Nanobody design against a DUF2281 domain-containing protein

A phenylalanine on one of the target's strands is the landmark of this binding site. It shares the surface with methionine, leucine and proline side chains and with loops rich in aspartate and glutamate. The target is a DUF2281 domain-containing protein from Actinomycetes, possibly a single domain of it, and the binder is a nanobody (VHH).

Target sequence: MTAQRQTWLVSLDLPIEAPTPAEAVAQFWDYLRELGPDELPAFVSPVEDELAMQAYVGGEQHDLDPEDDD

Starting nanobody: EVQLVESGGGLVQPGGSLTLSCAASGSIVSLIYMAWYRQAPGKKRELVAGITLGGRVNYMDSVKGRFTISRDNAKNSVYLQMNSLRAEDTAVYYCAAIGVDLGANPRYYDYWGQGTLVTVSS

Here is the predicted structure of the unmutated complex.
């Protein structure tokens, strides 16, 4: 029995200021390398369900959650 | 530092409409995701809707078809159009955002507004 594979749409948009599109793309890759998956949230949905998008960082779903009441 | 300020809350009858607005101000930080959360008394805070910098959106099931999120990237603002309001939509609504600092200390940050009260009552 093989694990069911599913297609996900993964995206990240960074507003990069640069003199040219090529420089912007180069800086995008530099940020990805420098910050990595623990510092850059990515946005994931099933390809067939665009409204089920969730943010992930550090391999886990990231919920914008101020500390709970203590 | 980024500040999120909500407006547009108020009292409305069932079936009515409201538009919530949230403006981000302060230091230049890339707000890659903006969202609305809500919390009713005695309940956990829940994600209502979110929108990425590139325009991808998500909604909780109970608001699909009734609420619409949008953003104006030039103004760093997010909006929630709420139609066909129900008593169960009564809550404090919070603007939230994920920012990425691409400067000297690259990292992500979560930001929260102070909340705006929406009351749906006969």

Every verdict on binding here comes from a calculation on a modelled interface, so neither structures nor outcomes are measured. Residues are numbered sequentially along each chain, without an antibody numbering scheme.

In the starting model, the target's phenylalanine, F43, lies against the binder's I32 and Y33 from CDR1 and T52 from CDR2. Target L64 is surrounded by binder Y33, Y37, I98, D110 and W112, and CDR3 reaches across to the helix carrying target Y31 and L35. Each round makes one or more replacements in the template, the best nanobody so far, and is judged against it.

Round 1 makes S30N in CDR1, which is predicted to be tolerated. Asparagine rests against target P15 as serine does, so one small polar residue appears to stand in for another. Elsewhere a hydrogen bond from binder Y37 to target D63 drops out at no evident cost. With nothing gained, the template stays as it is.

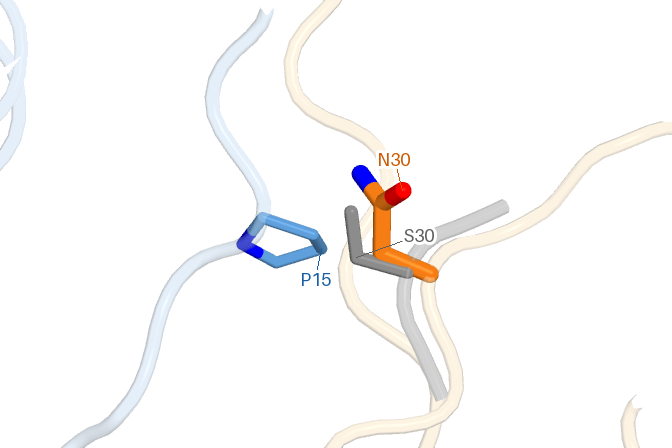
S30N beside target P15, with the old side chain in gray, the new one in orange and the target in blue. Only one of the repeated predictions is pictured each time, with dashes for its possible hydrogen bonds; some don't hold up in repeat predictions, and the text doesn't count them.

Round 2 combines T52L/I98V/L102V, and predicted affinity decreases. In the template, T52 in CDR2 touches target F43 and M53. In CDR3, I98 lies against target H62 and L64, while L102 meets target Y31 and hydrogen-bonds to it through the backbone. The variant cannot be placed reliably, so its contacts are unknown. The shorter valines may loosen the CDR3 packing, but the three effects cannot be separated, and none of the replacements is kept.

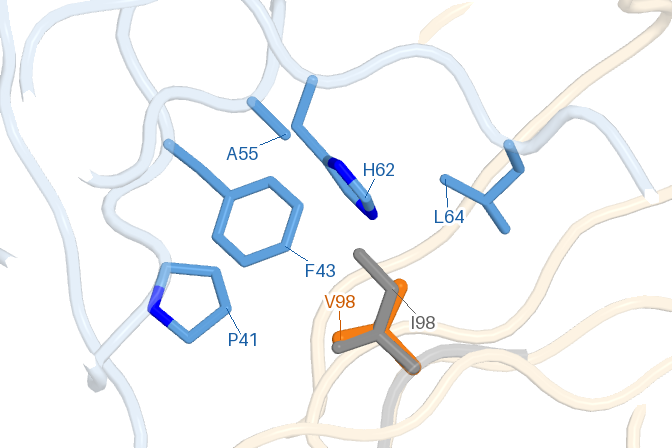
I98V with target P41, F43, A55, H62 and L64.

In round 3, S30M/T52Y/I98L is predicted to be severely damaging and is discarded. The original residues touch three parts of the target: P15, the F43 and M53 pair, and the H62 and L64 pair. No dependable model of the new complex emerges. A tyrosine ring could crowd the space that threonine occupies, although either of the other replacements may contribute.

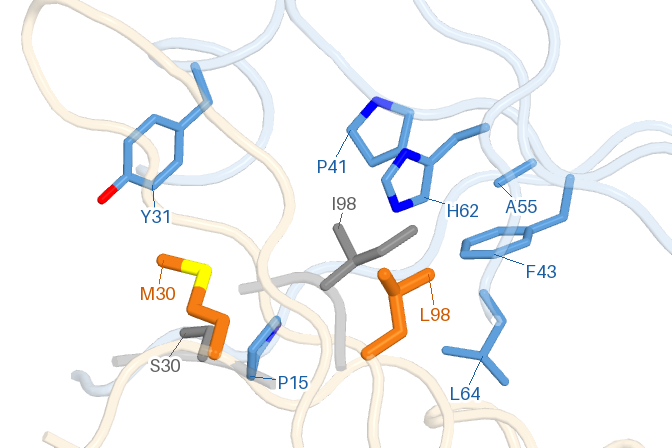
I98L and S30M with target residues including P15, F43, H62 and L64.

Round 4 tries I28V/T52L/V100L, and predicted affinity is essentially unchanged. Position 28 in CDR1 has no consistent contact with either side chain. Leucine at 52 keeps the contacts with target F43 and M53, and leucine at 100 in CDR3 grazes more of the surface around target L40 and P41 without settling on it. Nearby contacts shift, with binder I32 and L102 reaching target P15 while binder L53 leaves it. Leucine can evidently fit at 52 in this company, which points suspicion for round 2 toward the valines. The template is unchanged.

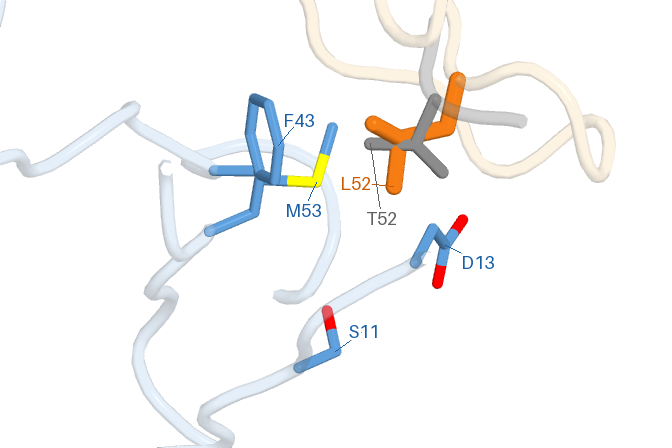
T52L with target S11, D13, F43 and M53.

Round 5 is R56K in CDR2, and the predicted effect is neutral. Arginine lies along target L9 and M53 and hydrogen-bonds to target S11, S45 and the backbone of F43. Lysine touches target S11 and M53 but makes none of those bonds. The network therefore seems worth less than it looks, perhaps because water can satisfy the same groups. Arginine stays.

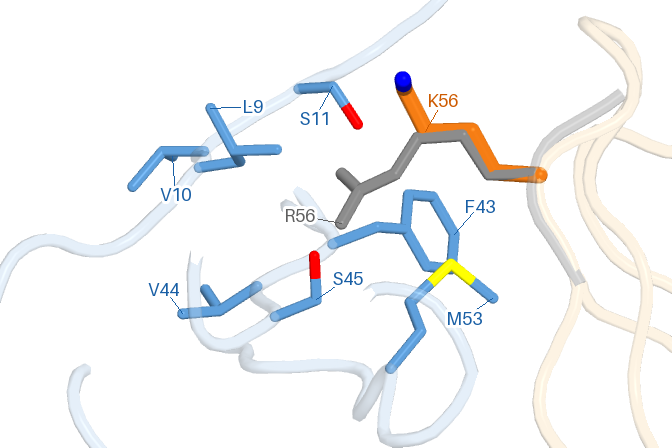
R56K among target residues including L9, S11, F43, S45 and M53.

D110H, the CDR3 replacement of round 6, is computed to be unfavorable. Aspartate hydrogen-bonds to target H62 and touches target L64, whereas histidine contacts only target P66. Binder I98 also loses its contact with target H62. A compact carboxylate is a natural acceptor for a histidine's hydrogen bond, and losing that pairing plausibly explains the decline. The template keeps D110.

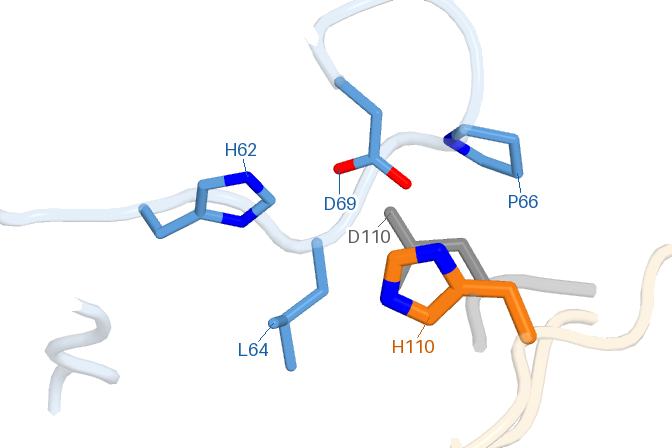
D110H with target H62, L64, P66 and D69.

Round 7 tests T52W alone, and predicted affinity decreases sharply. Threonine fits against target F43 and M53, but the tryptophan variant has no trustworthy bound arrangement and is dropped. Since leucine is accommodated here in round 4, the likely trouble is the width and rigidity of the ring. That reading also fits the tyrosine-containing variant of round 3.

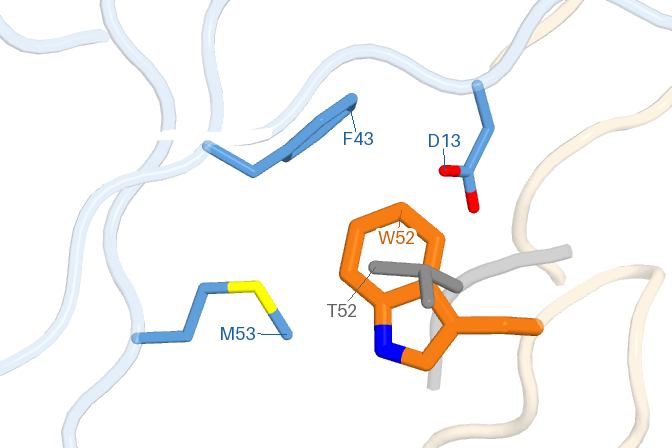
T52W with target D13, F43 and M53.

Round 8 puts Y33N into CDR1, with a strongly negative predicted effect. Tyrosine spans target F43, M53 and L64, linking the main hydrophobic residues of the site. With asparagine, the nanobody's placement becomes uncertain. A short polar amide presumably cannot cover the same surface, and tyrosine is retained.

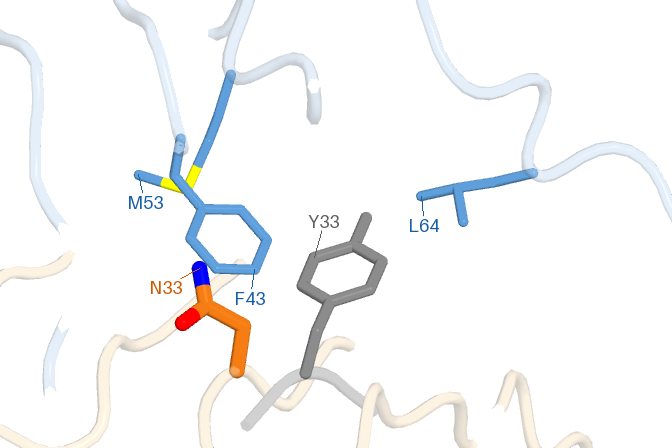
Y33N with target F43, M53 and L64.

At the same position, Y33F in round 9 is predicted to be tolerated. Phenylalanine preserves the contacts with target F43, M53 and L64, which suggests that the ring does the work and the hydroxyl is dispensable. It brings no clear gain, so the template keeps tyrosine.

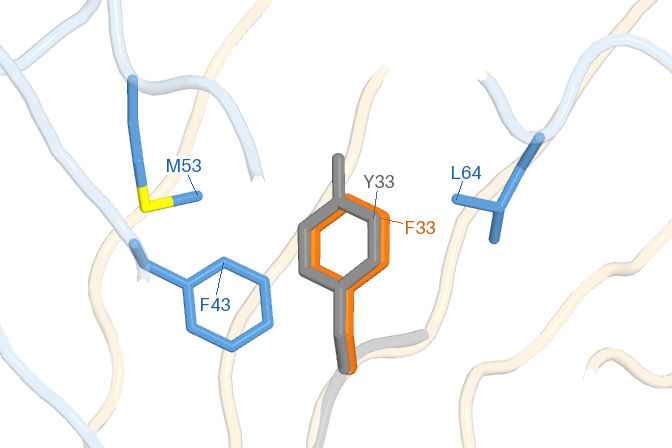
Y33F beside target F43, M53 and L64.

Round 10 brings together I32Y/V57A/L102W and is computed to be highly unfavorable. In the template, I32 sits on target P41 and F43, binder V57 in CDR2 only brushes target E50, L51 and M53, and L102 meets target Y31. The variant's model is too uncertain to read contacts from. Large aromatic rings may not fit where aliphatic side chains already lie close to the target, but no single replacement can be blamed. All three are set aside.

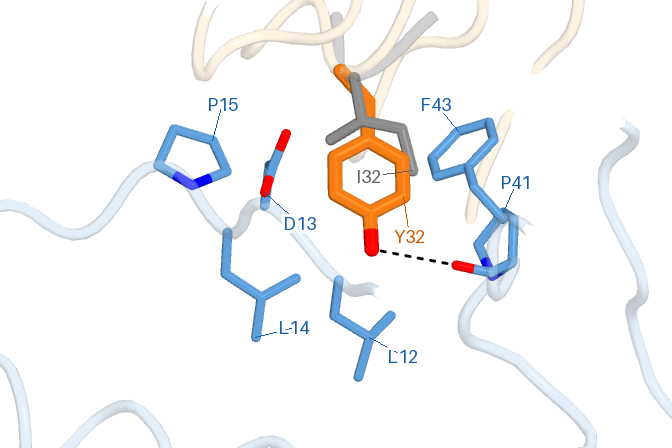
I32Y with target L12, D13, L14, P15, P41 and F43.

With Y33V in round 11, predicted affinity decreases steeply. No reliable complex takes the place of the one in which tyrosine covers target F43, M53 and L64. Valine is nonpolar but short and branched, so hydrophobic character alone appears insufficient without the reach and flat face of a ring. The replacement is dropped.

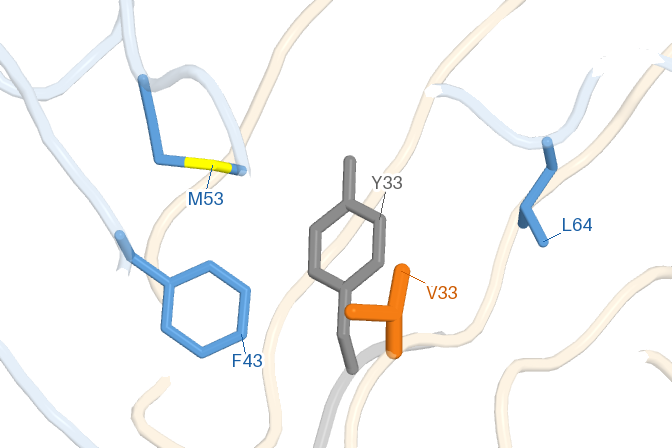
Y33V shown with target F43, M53 and L64.

Round 12 makes A97L at the base of CDR3, and the predicted effect is negative. Alanine has only a glancing contact with target L64, and the leucine variant cannot be positioned with confidence. The contacts do not explain this result, though a larger side chain might disturb the nanobody's own packing beneath the loop. Alanine stays.

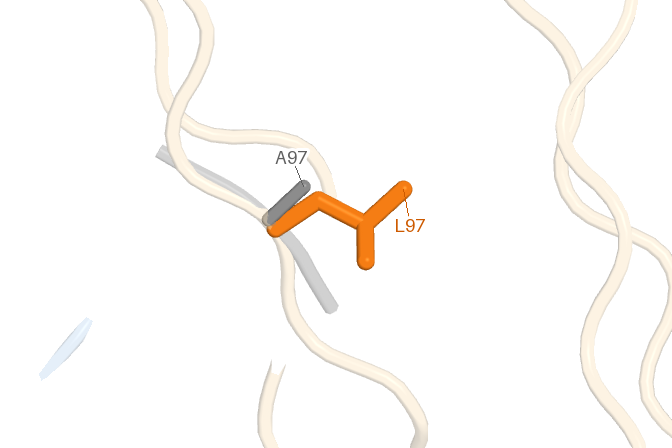
A97L, with no target residue near enough to be drawn.

In round 13, S30D leaves predicted affinity about where it is. Serine lies against target P15, while aspartate only skims it. Together with round 1, this suggests a peripheral position that accepts several small polar residues. The template does not change.

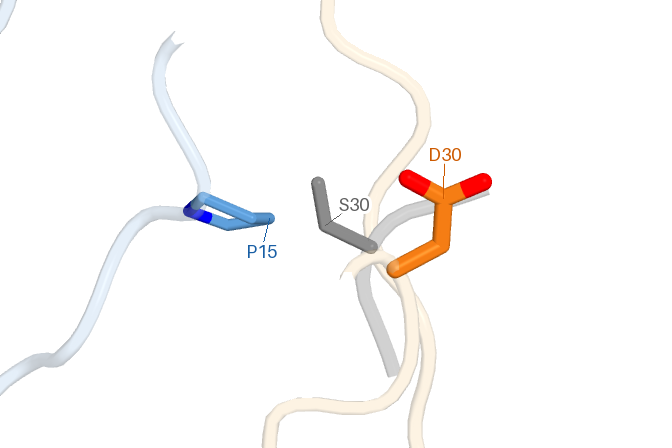
S30D beside target P15.

Round 14 tries Y33E, which is predicted to be damaging. Glutamate still touches target F43 but gives up target M53 and L64. Its methylene groups may supply a little of the ring's packing, which could be why the loss is milder than with asparagine or valine. A charged tip is still a poor match for this nonpolar patch, and tyrosine remains.

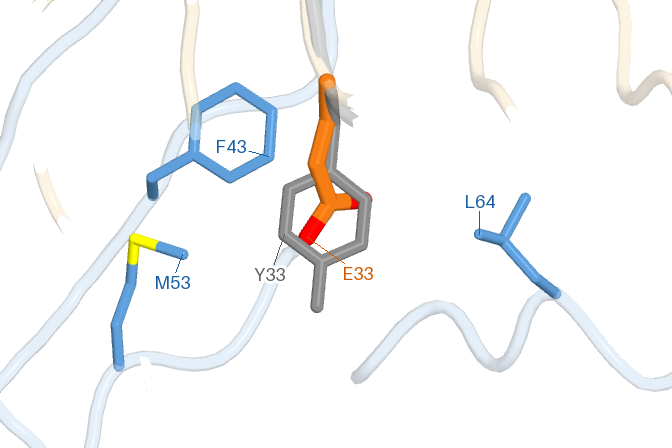
Y33E alongside target F43, M53 and L64.

G54R in CDR2, tested in round 15, is computed to be unfavorable and is not kept. The glycine backbone hydrogen-bonds to target D13, and the arginine variant yields no credible binding geometry. Although arginine complements aspartate in charge, this loop position may need glycine's small size or backbone freedom.

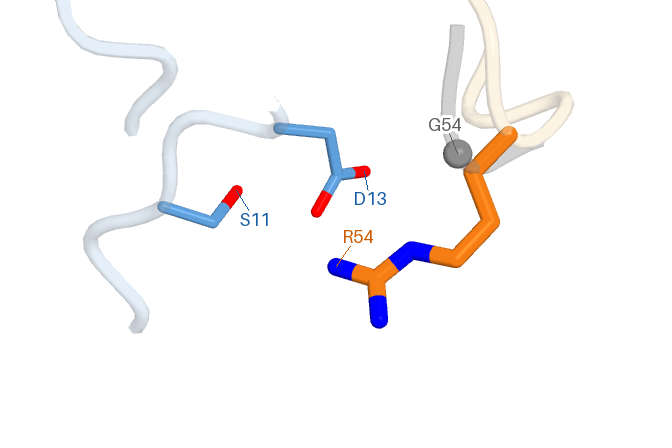
G54R with target S11 and D13.

Round 16 makes T52K, and predicted affinity increases. Lysine keeps threonine's contacts with target F43 and M53 and adds a salt bridge to target D13. Its slender, flexible chain can apparently run along the nonpolar surface and deliver a charge at the far end, which leucine and the aromatic residues cannot do. The gain comes despite the loss of hydrogen bonds from binder G54 to target D13 and from binder R56 to the target's F43 backbone. This variant becomes the template.

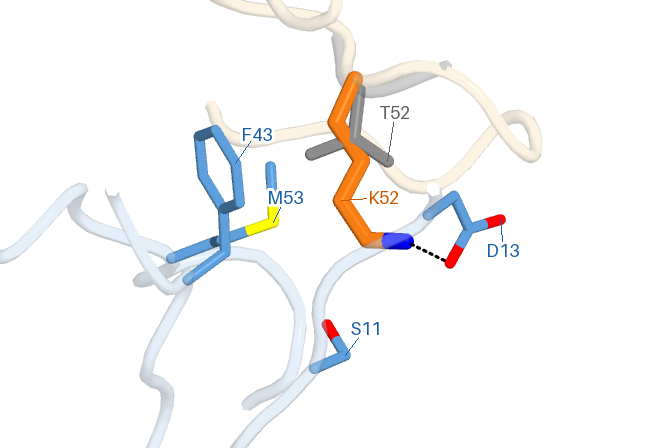
T52K with target S11, D13, F43 and M53.

Round 17 changes CDR3 with V100L/P106N/Y108R, and the predicted effect is positive. Leucine at 100 rests on target L40, which valine scarcely reaches. Proline at 106 touches target Y31 and L35, while asparagine keeps L35 and hydrogen-bonds to target E34. Arginine at 108 retains tyrosine's contacts with target E39 and V57, gives up those with target P41 and H62, and adds a backbone hydrogen bond to E39.

Other contacts rearrange too: binder I98 gains target P41, for example, while binder Y33 loses target M53. Polar and positive groups plausibly suit this acidic edge of the site, but the credit belongs to the set, especially as V100L also appears in the neutral combination of round 4. All three replacements join T52K in the template.

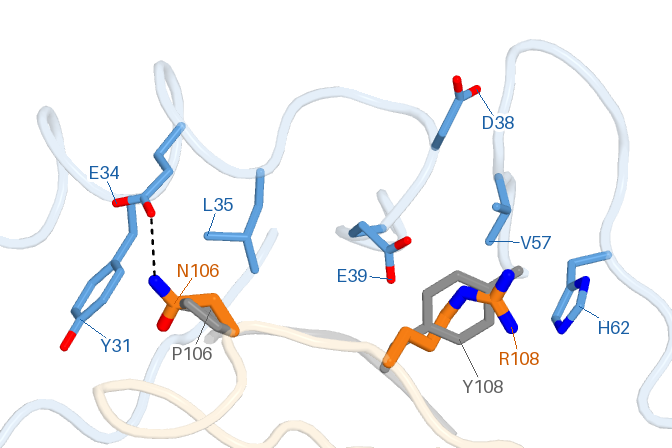
Y108R and P106N with target residues including E34, L35, E39, V57 and H62.

In round 18, L53Q in CDR2 is predicted to be advantageous. Leucine in the current template touches only target P15, whereas glutamine lies against both P15 and target D13. An amide is probably a better neighbor than a nonpolar tip for that aspartate, although no new hydrogen bond is modelled. Binder R56 loses a hydrogen bond to the backbone of target E50. L53Q is carried forward.

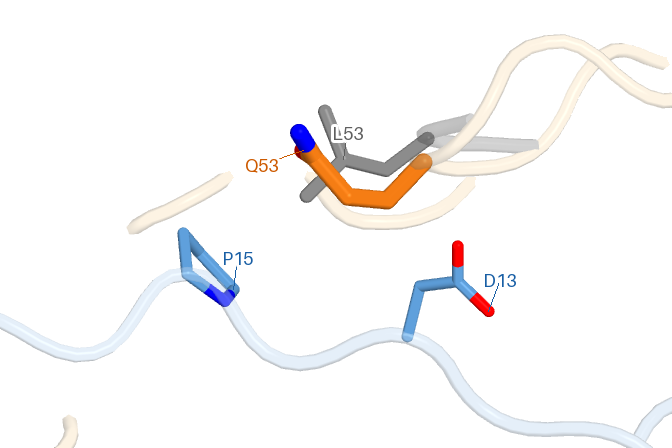
L53Q with target D13 and P15.

Round 19 tests L100F, and predicted affinity decreases greatly. Leucine contacts target L40, while phenylalanine reaches target L35, E39 and P41 as well. Meanwhile binder N106 shifts from target L35 to Y31, binder R108 leaves target V57, and the framework's R45 loses its salt bridge to target E67. The ring seems to win its contacts by displacing its neighbors, so touching more of the target need not mean a better fit. Leucine stays.

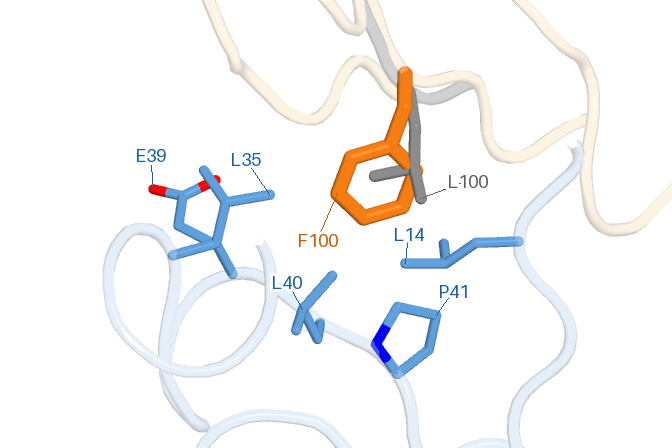
L100F with target L14, L35, E39, L40 and P41.

The best design overall is the template from round 18, carrying T52K/L53Q/V100L/P106N/Y108R. It is computed to be far more favorable than the starting nanobody, and its interface is modelled with confidence.

Final nanobody: EVQLVESGGGLVQPGGSLTLSCAASGSIVSLIYMAWYRQAPGKKRELVAGIKQGGRVNYMDSVKGRFTISRDNAKNSVYLQMNSLRAEDTAVYYCAAIGLDLGANNRRYDYWGQGTLVTVSS

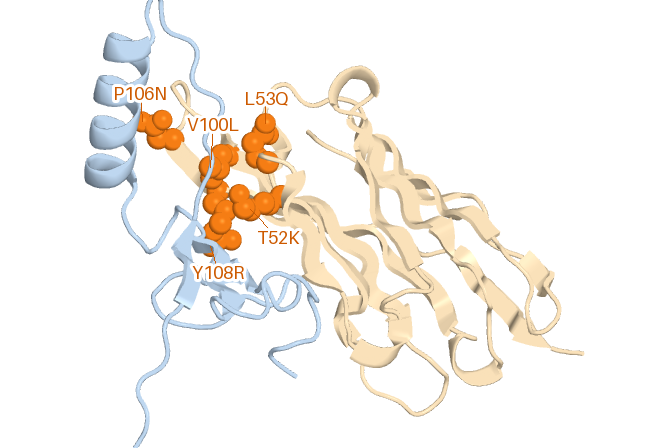
The whole final complex, with the target in pale blue, the binder in pale orange and the side chains that differ from the start as orange spheres.

For this target, the predictions favor a binder that covers the hydrophobic center and meets the acidic rim with polar or positive groups. Binder position 33 needs an aromatic ring, tyrosine or phenylalanine, over target F43 and L64. Of the residues tried at 52, lysine does best, lying across target F43 and M53 to pair with D13, and glutamine beside it at 53 helps further. Aspartate at 110 partners target H62, while the framework's Y37 and W112, never varied, flank target L64. In CDR3, leucine at 100, asparagine at 106 and arginine at 108 are favored as a group, facing target L40, E34 and E39. There is some freedom for small polar residues at 30 and for lysine at 56.

The predictions disfavor short or acidic side chains at binder position 33, tryptophan at 52, phenylalanine at 100, leucine at 97 and histidine at 110. They also disfavor arginine in place of glycine at 54, so even on this acidic target, positive charge is expected to help only where the side chain has room to reach a partner.